The tail assembly chaperone presented a chemically mixed site: helices and loops on which acidic and basic side chains lay among small hydrophobic patches. An antibody Fv covering it had to bury the nonpolar surface while compensating polar groups for the water they lost. All structures and binding effects described here were computed, and none was measured.

Target sequence: MKEITKKIEYKGNEYKLVFNLNVMEEIQNKYGTVARWGEITDGGKKNEPNIKALRFGITCMINEGIEIDNDEKGTDIPLLTEKQVGRIISELGIEEVAEQMQSAVVDSTKSSEKNS

Starting Fv: VH: EVQLQESGPSLVKPSQTLSLTCSVTGDSSSSGSWSWIRKFPGNKLEYMGYISYYGLTIYHPSLKSRISITRDTSKNQHYLQLSSVTTEDTATYYCANGALAYWGEGTLVTVSA VL: DIVLTQSPATLSVTPGDSVSLSCRASQSVETALHWYQQKSHESPRLLIKYANELESGIPSRFSGSGSGTDFTLSINSVETEDFGMYFCQQSLLYLSTFGGGTKLEIK

The predicted pose of the binder on its target:
Amino acid sequence: MKEITKKIEYKGNEYKLVFNLNVMEEIQNKYGTVARWGEITDGGKKNEPNIKALRFGITCMINEGIEIDNDEKGTDIPLLTEKQVGRIISELGIEEVAEQMQSAVVDSTKSSEKNS
Amino acid sequence: EVQLQESGPSLVKPSQTLSLTCSVTGDSSSSGSWSWIRKFPGNKLEYMGYISYYGLTIYHPSLKSRISITRDTSKNQHYLQLSSVTTEDTATYYCANGALAYWGEGTLVTVSA
Amino acid sequence: DIVLTQSPATLSVTPGDSVSLSCRASQSVETALHWYQQKSHESPRLLIKYANELESGIPSRFSGSGSGTDFTLSINSVETEDFGMYFCQQSLLYLSTFGGGTKLEIK
């Protein structure tokens, strides 16, 4: 099985962007559906992206990547807060980070089996 | 409300590159996400690809090696290029917004020697 | 890719009949399933968005239901202008896909 994993790099740290069932559930709990979240992060019908929704999704995706790595490697790297992620987005640029987020989401739907 | 209009050639020879323009007018026409769709003879629709608000291009896997979607936000236009066409690319081509709520009228492109 | 399977491929009915068209997704799309009508020589027309939200200007004889993987478009008392192709489309995340279509034709 081959997975394409998108990453962002900030101050020497590499953050994997993981979009799996756990992330989908967190987004559903906050925004009702993943589909609505995806729409408003891409500007929706009004072409006005929802920055809070974007940051929330990116935070969930980074933290899932950290949790997976901790479990696999036996480490205890701390999760990021939404404010910490907000600073990362501000320094790297919203368009670049959002593009990476969207790419990771799209790549997660290309497997021959859905993730669960 | 957004209005979309496709333009380009109606006849393309095999092995050439098909190039179409979508012109967007109306409210919110200067930026957004945009899609290209085609309908084959036999009434099958294929979602060809998408350009996101942030510029990410996402293509149908079967087209990935031959398709390019680009945009010029200063002209409120986005473009489809499909290279190395064959007669199997004969279809009616539509542009639409990302939510597929607003569609152009479509343009029939025939690939024939 | 999320595959959408529409059934039946062709549905032959008499005007006045009530009908249901099925769309099944290969994985959950939540409620991000939309229905389009396409008549000969026209662009697709959005009928139902997000499973059950009737688009403005669409007659109330059209309705949609379902969530997850199983979705239904219902037409109560088919009219002669309703004959044509019906497509489902999913918009779960950024890249969309279409079902194969159902042809609604006069019996």

Residues were numbered sequentially along each chain. At the start, the second heavy-chain binding loop, CDR-H2, met target Asp42 and the helix bearing Gln102. The light chain covered target Val34 through Glu39, and its CDR-L3 reached Val105 and Val106.

## Variant 1

The predicted outcome of mutating heavy-chain leucine 56 to glutamine and light-chain leucine 93 to tryptophan was a large loss of binding. Gln56 exchanged packing along target Glu99, Gln102 and Ser103 for a hydrogen bond to Ser103. Trp93 reached target Met24 and Thr109 but left Val105, and nearby light-chain contacts lapsed, suggesting crowding by the indole.

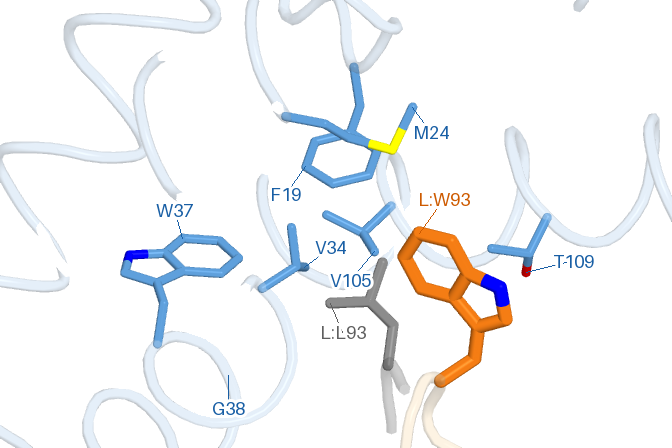
Light-chain leucine 93 (gray) to tryptophan (orange), with target residues in blue, including Phe19, Met24, Val34 and Thr109. Here and below, any dashes link polar atoms that lie close in one sampled model; only those that persist from model to model count as bonds in the text.

## Variant 2

Judged against the starting design, light-chain glutamate 30 to isoleucine with tyrosine 94 to tryptophan conferred greatly diminished predicted binding. Glu30 had hydrogen-bonded to target Gln28 and the backbone of Val34 and Ala35, while Tyr94 had rested against Gly38, Gln102, Val105 and Val106. The variant could not be placed reliably, so its contacts remained unknown.

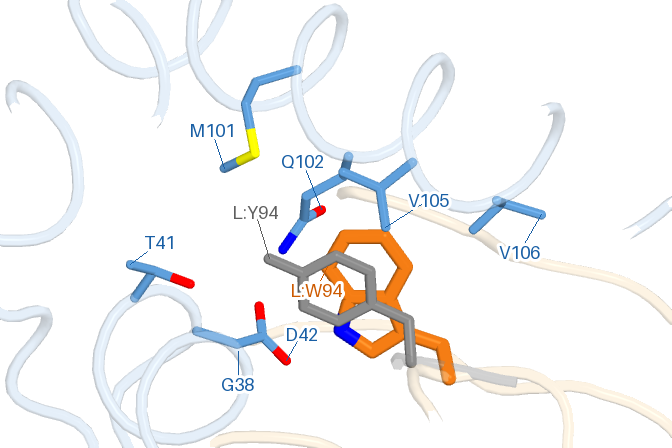
Light-chain tyrosine 94 to tryptophan, overlaid on the earlier pose near target Gly38, Gln102 and Val105.

## Variant 3

After mutation of heavy-chain serine 29 to asparagine and light-chain glutamate 30 to glutamine, predicted binding improved. Neither residue at position 29 steadily touched the target, and Gln30 only grazed target Gln28, Thr33 and Val34, so the local contacts did not explain the gain. Elsewhere, light-chain Glu55 formed a salt bridge with target Lys45, and light-chain packing reached target Ala35 and Thr109 while leaving Phe19 and Gly38. Both mutations were carried forward in the working design.

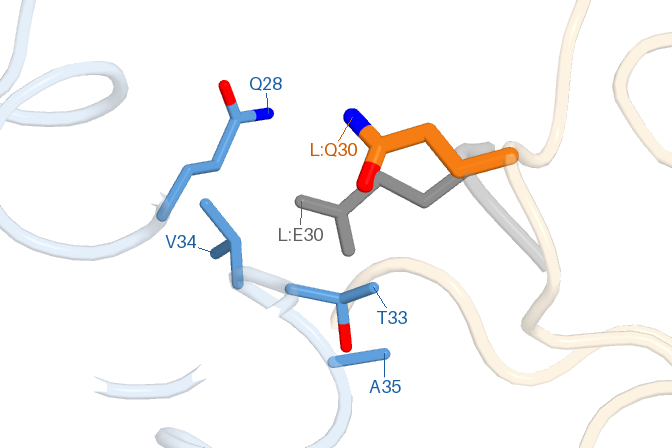
Light-chain glutamate 30 to glutamine beside target Gln28, Thr33, Val34 and Ala35.

## Variant 4

The computed outcome of heavy-chain leucine 56 to valine with light-chain tyrosine 94 to leucine was a loss of binding. The shorter Val56 no longer reached target Ser103. Leu94 kept target Val105 and Val106 but traded Gln102 for Thr109, perhaps an incomplete replacement for a flat aromatic ring.

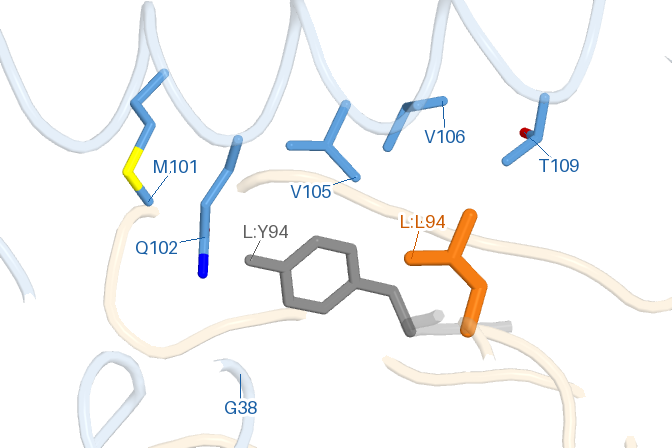
Light-chain tyrosine 94 to leucine among target Gln102, Val105, Val106 and Thr109.

## Variant 5

Against the working design, heavy-chain leucine 56 to valine with light-chain tyrosine 94 to glutamine conferred diminished predicted binding. Val56 again lost target Ser103. Gln94 hydrogen-bonded to target Thr109 but abandoned Gln102, Val105 and Val106, and the polar contact probably did not repay the lost burial.

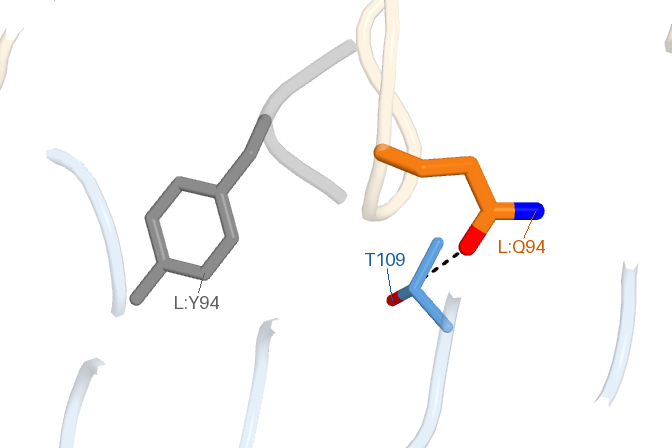
Light-chain tyrosine 94 to glutamine near target Thr109, with the earlier binder overlaid on the new pose.

## Variant 6

After light-chain glutamate 53 to glutamine and leucine 92 to phenylalanine, modelled binding deteriorated sharply. Neutral Gln53 gave up the salt bridge to target Arg36, and Phe92 pressed on target Val34 where leucine had skimmed Ala35. The antibody shifted, breaking hydrogen bonds from heavy-chain Ser33 to target Asp42 and from heavy-chain Ser52 to target Gln102.

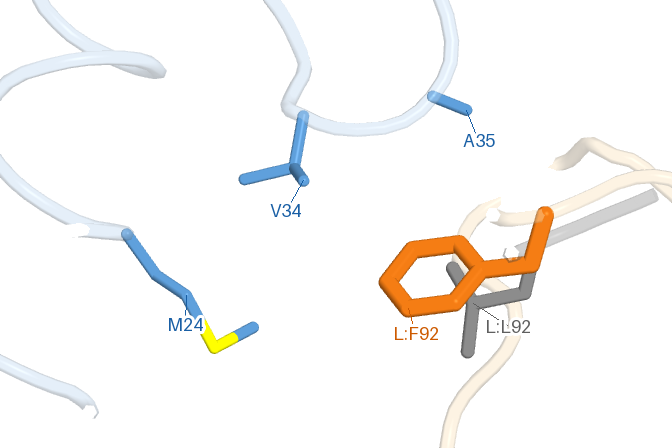
Light-chain leucine 92 to phenylalanine near target Met24, Val34 and Ala35.

## Variant 7

Heavy-chain serine 52 to isoleucine with tyrosine 54 to phenylalanine resulted in a large predicted loss of binding. Each mutation removed a hydroxyl: that of Ser52 had bonded to target Gln102, and that of Tyr54 to the backbone of target Thr41. No dependable pose emerged to show which mattered more.

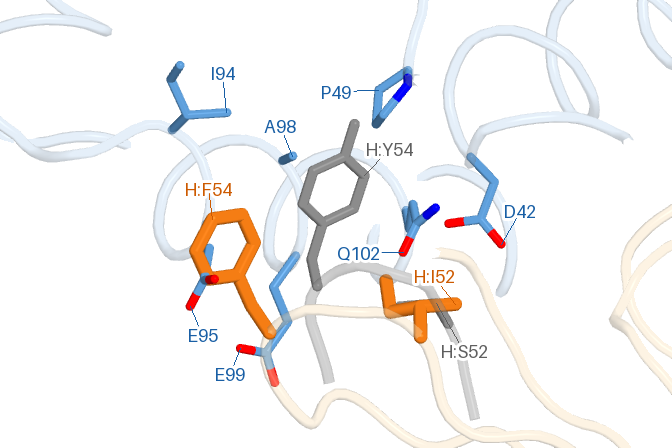
Heavy-chain serine 52 to isoleucine and tyrosine 54 to phenylalanine, overlaid on the earlier pose near target Asp42, Pro49 and Gln102.

## Variant 8

Relative to the working design, heavy-chain tyrosine 50 to phenylalanine with light-chain tyrosine 94 to tryptophan conferred much weaker computed binding. Phe50 touched target Asp42 but could not hydrogen-bond to it, possibly leaving the carboxylate poorly compensated. The antibody sat differently, with Trp94 bonded to target Thr41 and away from Val105 and Val106.

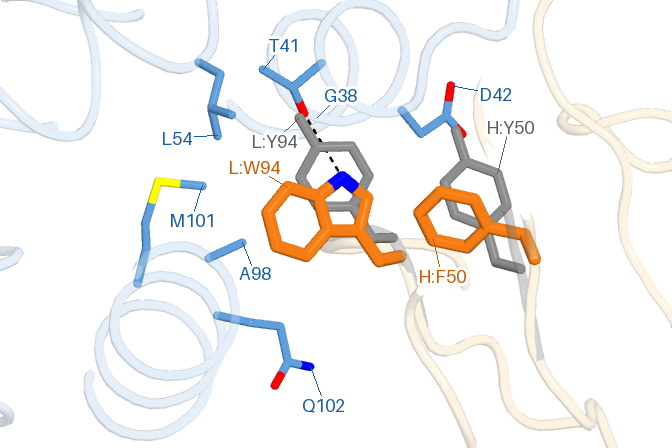
Heavy-chain tyrosine 50 to phenylalanine and light-chain tyrosine 94 to tryptophan near target Thr41, Asp42 and Gln102, with the earlier binder overlaid on the new pose.

## Variant 9

Following heavy-chain leucine 56 to arginine and light-chain tyrosine 94 to tryptophan, predicted binding deteriorated greatly. Both original residues had lain against the target helix around Gln102, and their replacements yielded no trustworthy pose. The repeated losses with Trp94 suggested excess bulk, although it was never tested alone.

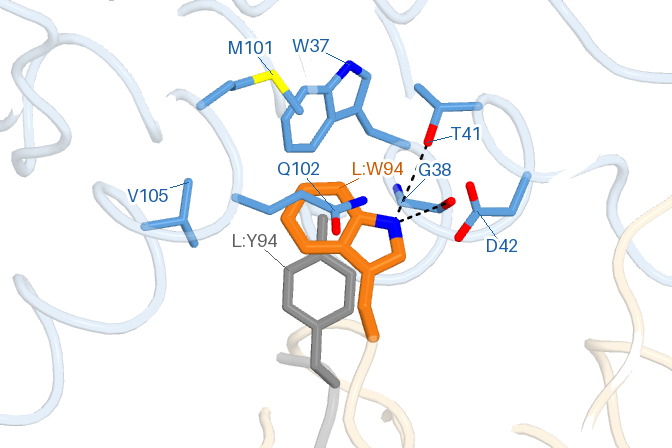
Light-chain tyrosine 94 to tryptophan near target Gly38, Thr41, Gln102 and Val105.

## Variant 10

The modelled outcome of heavy-chain serine 52 to glutamine and alanine 101 to glutamate was a large loss of binding. Gln52 lost the hydrogen bond to target Gln102 and merely brushed Asp42 and Pro49. Glu101 replaced packing on target Lys45 with a salt bridge to Lys46, in a different overall pose. As with isoleucine, position 52 may have lacked room for a larger side chain.

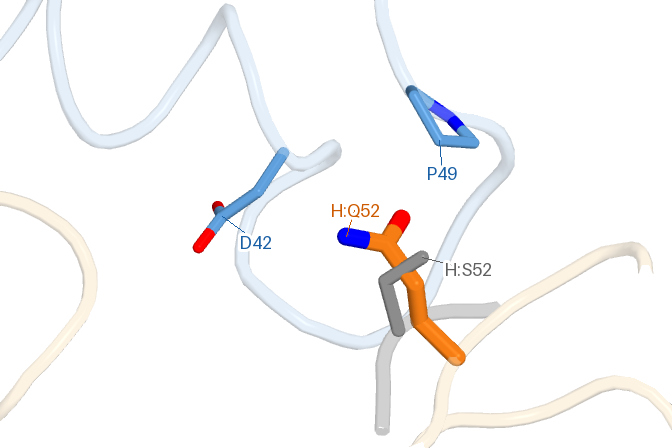
Heavy-chain serine 52 to glutamine near target Asp42 and Pro49, with the earlier binder overlaid on the new pose.

## Variant 11

Compared with the working design, heavy-chain tyrosine 102 to arginine with light-chain glutamate 55 to valine conferred far weaker predicted binding. Target Lys45 had been held by the tyrosine ring and the glutamate charge. Neither replacement kept a steady contact, and the antibody shifted. Adding a cation while removing an anion plausibly made this region inhospitable to lysine.

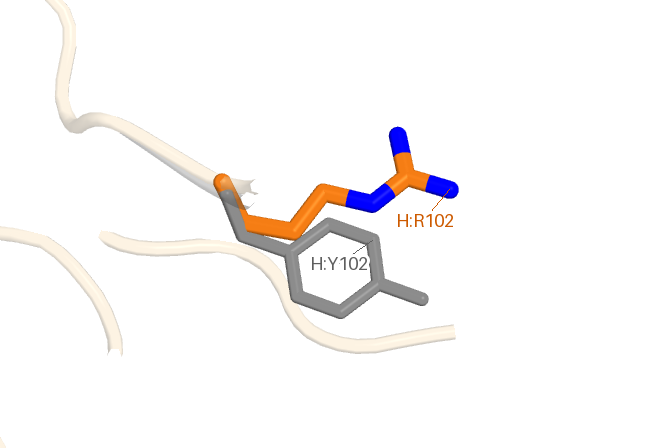
Heavy-chain tyrosine 102 to arginine, with the earlier binder overlaid on the new pose and no target residue near enough to draw.

## Variant 12

After heavy-chain alanine 101 to glycine and light-chain tyrosine 50 to proline, computed binding fell steeply. Ala101 had touched target Lys45, while Tyr50 had lain over target Ala35 and Arg36, hydrogen-bonding to Glu39 and the Ala35 backbone. Neither new residue engaged the target steadily, and the pose changed.

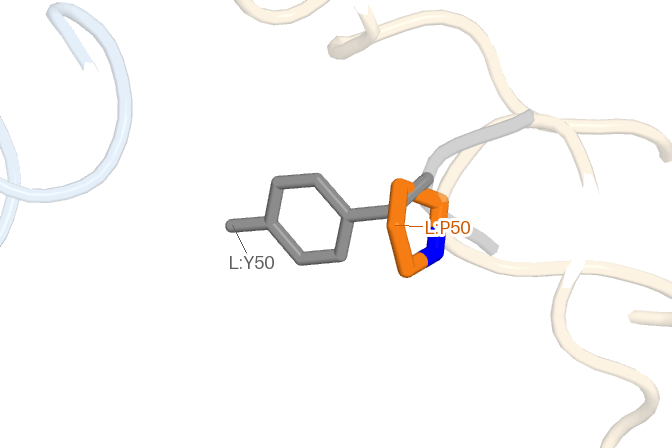
Light-chain tyrosine 50 to proline, with the earlier binder overlaid on the new pose and no target residue within drawing range.

## Variant 13

The outcome of heavy-chain serine 30 to lysine with light-chain tyrosine 50 to alanine was a large predicted loss of binding. The complex could not be modelled with confidence. Ser30 had made no lasting contact, so the likelier cause was removal of the ring and hydroxyl that had engaged target Ala35, Arg36 and Glu39.

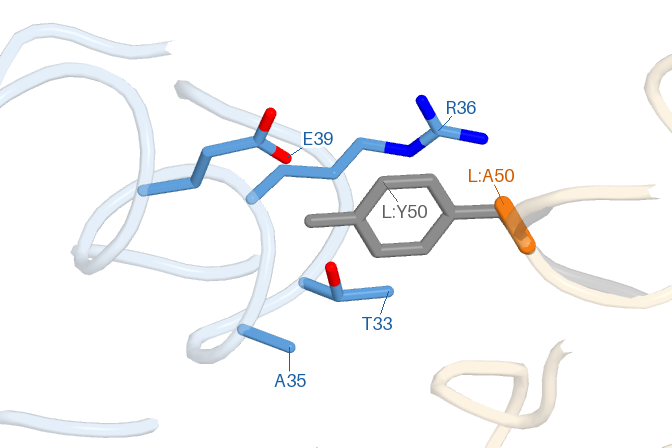
Light-chain tyrosine 50 to alanine, overlaid on the earlier pose near target Ala35, Arg36 and Glu39.

## Variant 14

Judged against the working design, heavy-chain leucine 56 to isoleucine with light-chain leucine 92 to aspartate conferred no real change in predicted binding. Ile56 retained only target Glu99, Asp92 lost a marginal contact with target Ala35, and light-chain Leu93 regained target Phe19. Both positions appeared to allow some latitude, but neither mutation was kept.

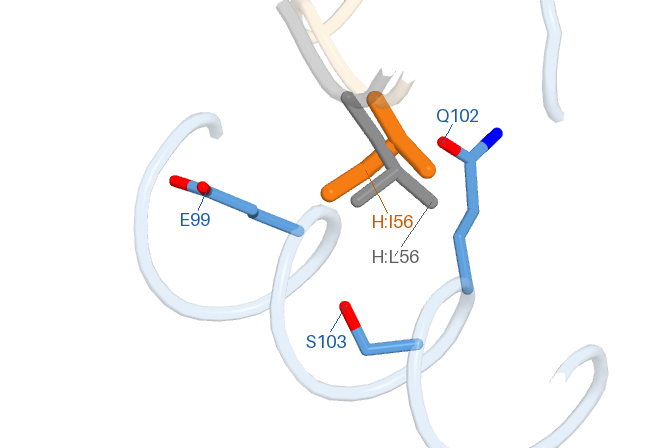
Heavy-chain leucine 56 to isoleucine beside target Glu99, Gln102 and Ser103.

## Variant 15

After light-chain leucine 92 to isoleucine and leucine 93 to valine, modelled binding remained comparable. Ile92 still grazed target Ala35, and Val93 exchanged target Val105 and Thr109 for Val34, apparently an even trade of nonpolar surface. The working design stayed unchanged.

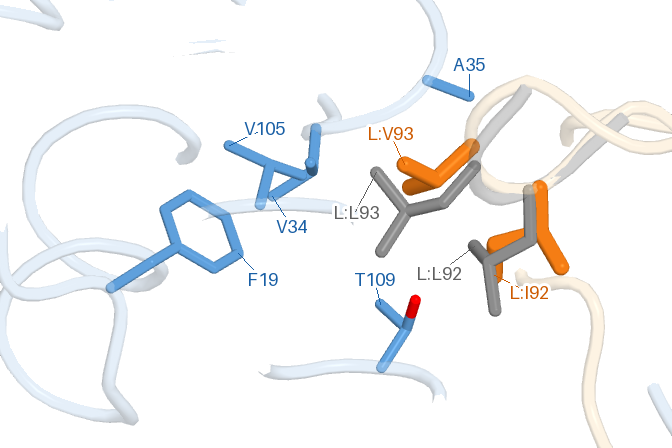
Light-chain leucine 92 to isoleucine and leucine 93 to valine near target Val34, Ala35, Val105 and Thr109.

## Variant 16

The predicted outcome of light-chain glutamine 30 to leucine and tyrosine 94 to histidine was a large loss of binding. Leu30 settled on target Val34, but the smaller, more polar His94 held only Gln102, releasing Val105 and Val106. The antibody shifted and lost heavy-chain hydrogen bonds to target Asp42 and Gln102, which new packing elsewhere seemingly could not offset.

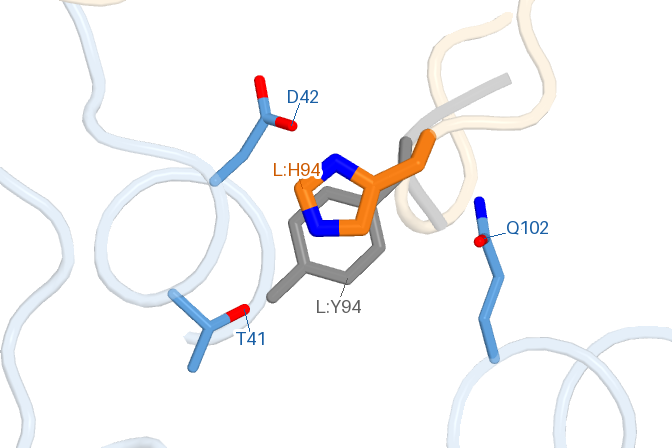
Light-chain tyrosine 94 to histidine near target Thr41, Asp42 and Gln102, with the earlier binder overlaid on the new pose.

## Variant 17

Against the working design, heavy-chain tyrosine 54 to phenylalanine with alanine 99 to proline conferred improved predicted binding. Phe54 gave up the bond to the target Thr41 backbone and the contact with Gln102, but reached target Leu54 while keeping Pro49, Glu95, Ala98 and Glu99. Pro99 rested against target Glu39 and Gly44, where alanine had scarcely met Glu39, and may also have stiffened CDR-H3. Both mutations were kept, though their contributions could not be separated. The tolerance of Phe54 here pointed to Ile52 as the likelier liability in variant 7.

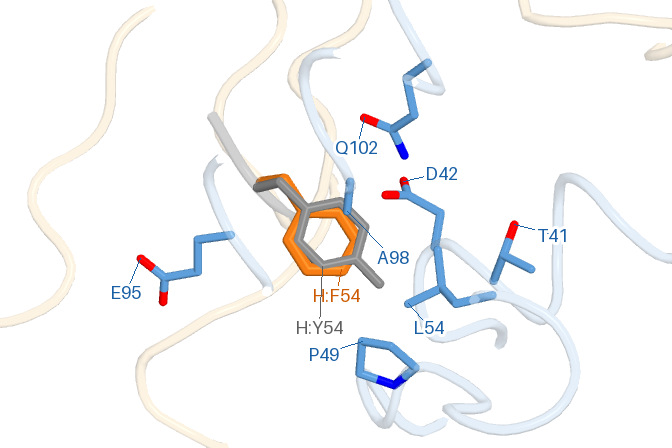
Heavy-chain tyrosine 54 to phenylalanine among target Thr41, Pro49, Leu54, Glu95 and Ala98.

## The resulting design

Variant 17 was the best overall, with far better predicted binding than the start and a confidently modelled interface. It carried heavy-chain Asn29, Phe54 and Pro99 and light-chain Gln30.

Final Fv: VH: EVQLQESGPSLVKPSQTLSLTCSVTGDSNSSGSWSWIRKFPGNKLEYMGYISYFGLTIYHPSLKSRISITRDTSKNQHYLQLSSVTTEDTATYYCANGPLAYWGEGTLVTVSA VL: DIVLTQSPATLSVTPGDSVSLSCRASQSVQTALHWYQQKSHESPRLLIKYANELESGIPSRFSGSGSGTDFTLSINSVETEDFGMYFCQQSLLYLSTFGGGTKLEIK

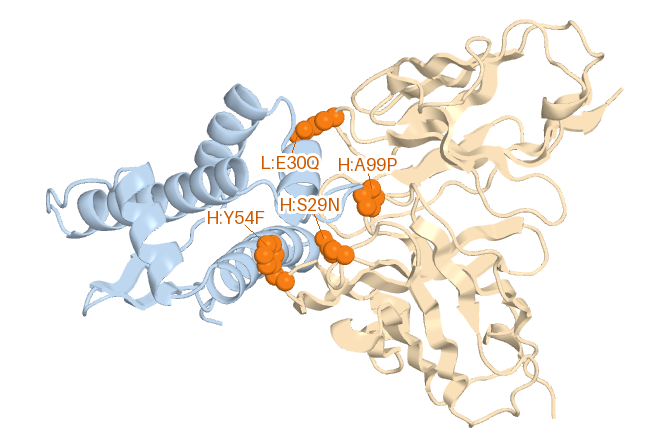
The final complex, with the target pale blue, the binder pale orange and side chains that differ from the start as orange spheres.

Because mutations came in pairs, preferences at single positions remained inferences. The predictions favored a polar core, with the hydroxyls of heavy-chain Tyr50 and Ser52 bonded to target Asp42 and Gln102. Around it they favored close packing: a phenyl ring at heavy-chain 54 against target Pro49 and Leu54, proline at heavy-chain 99 against target Glu39 and Gly44, and tyrosine at light-chain 94 over target Val105 and Val106. Charged target residues were best met by rings and polar partners together, with light-chain Tyr50 at Arg36 and Glu39, and heavy-chain Tyr102 and light-chain Glu55 at Lys45.

Heavy-chain 56 and light-chain 92 and 93 accepted some modest aliphatic exchanges. The changes to avoid, by these predictions, were enlarging heavy-chain Ser52, adding aromatic bulk to CDR-L3, replacing light-chain Tyr50 or Tyr94, and stripping target Asp42 or Lys45 of their partners.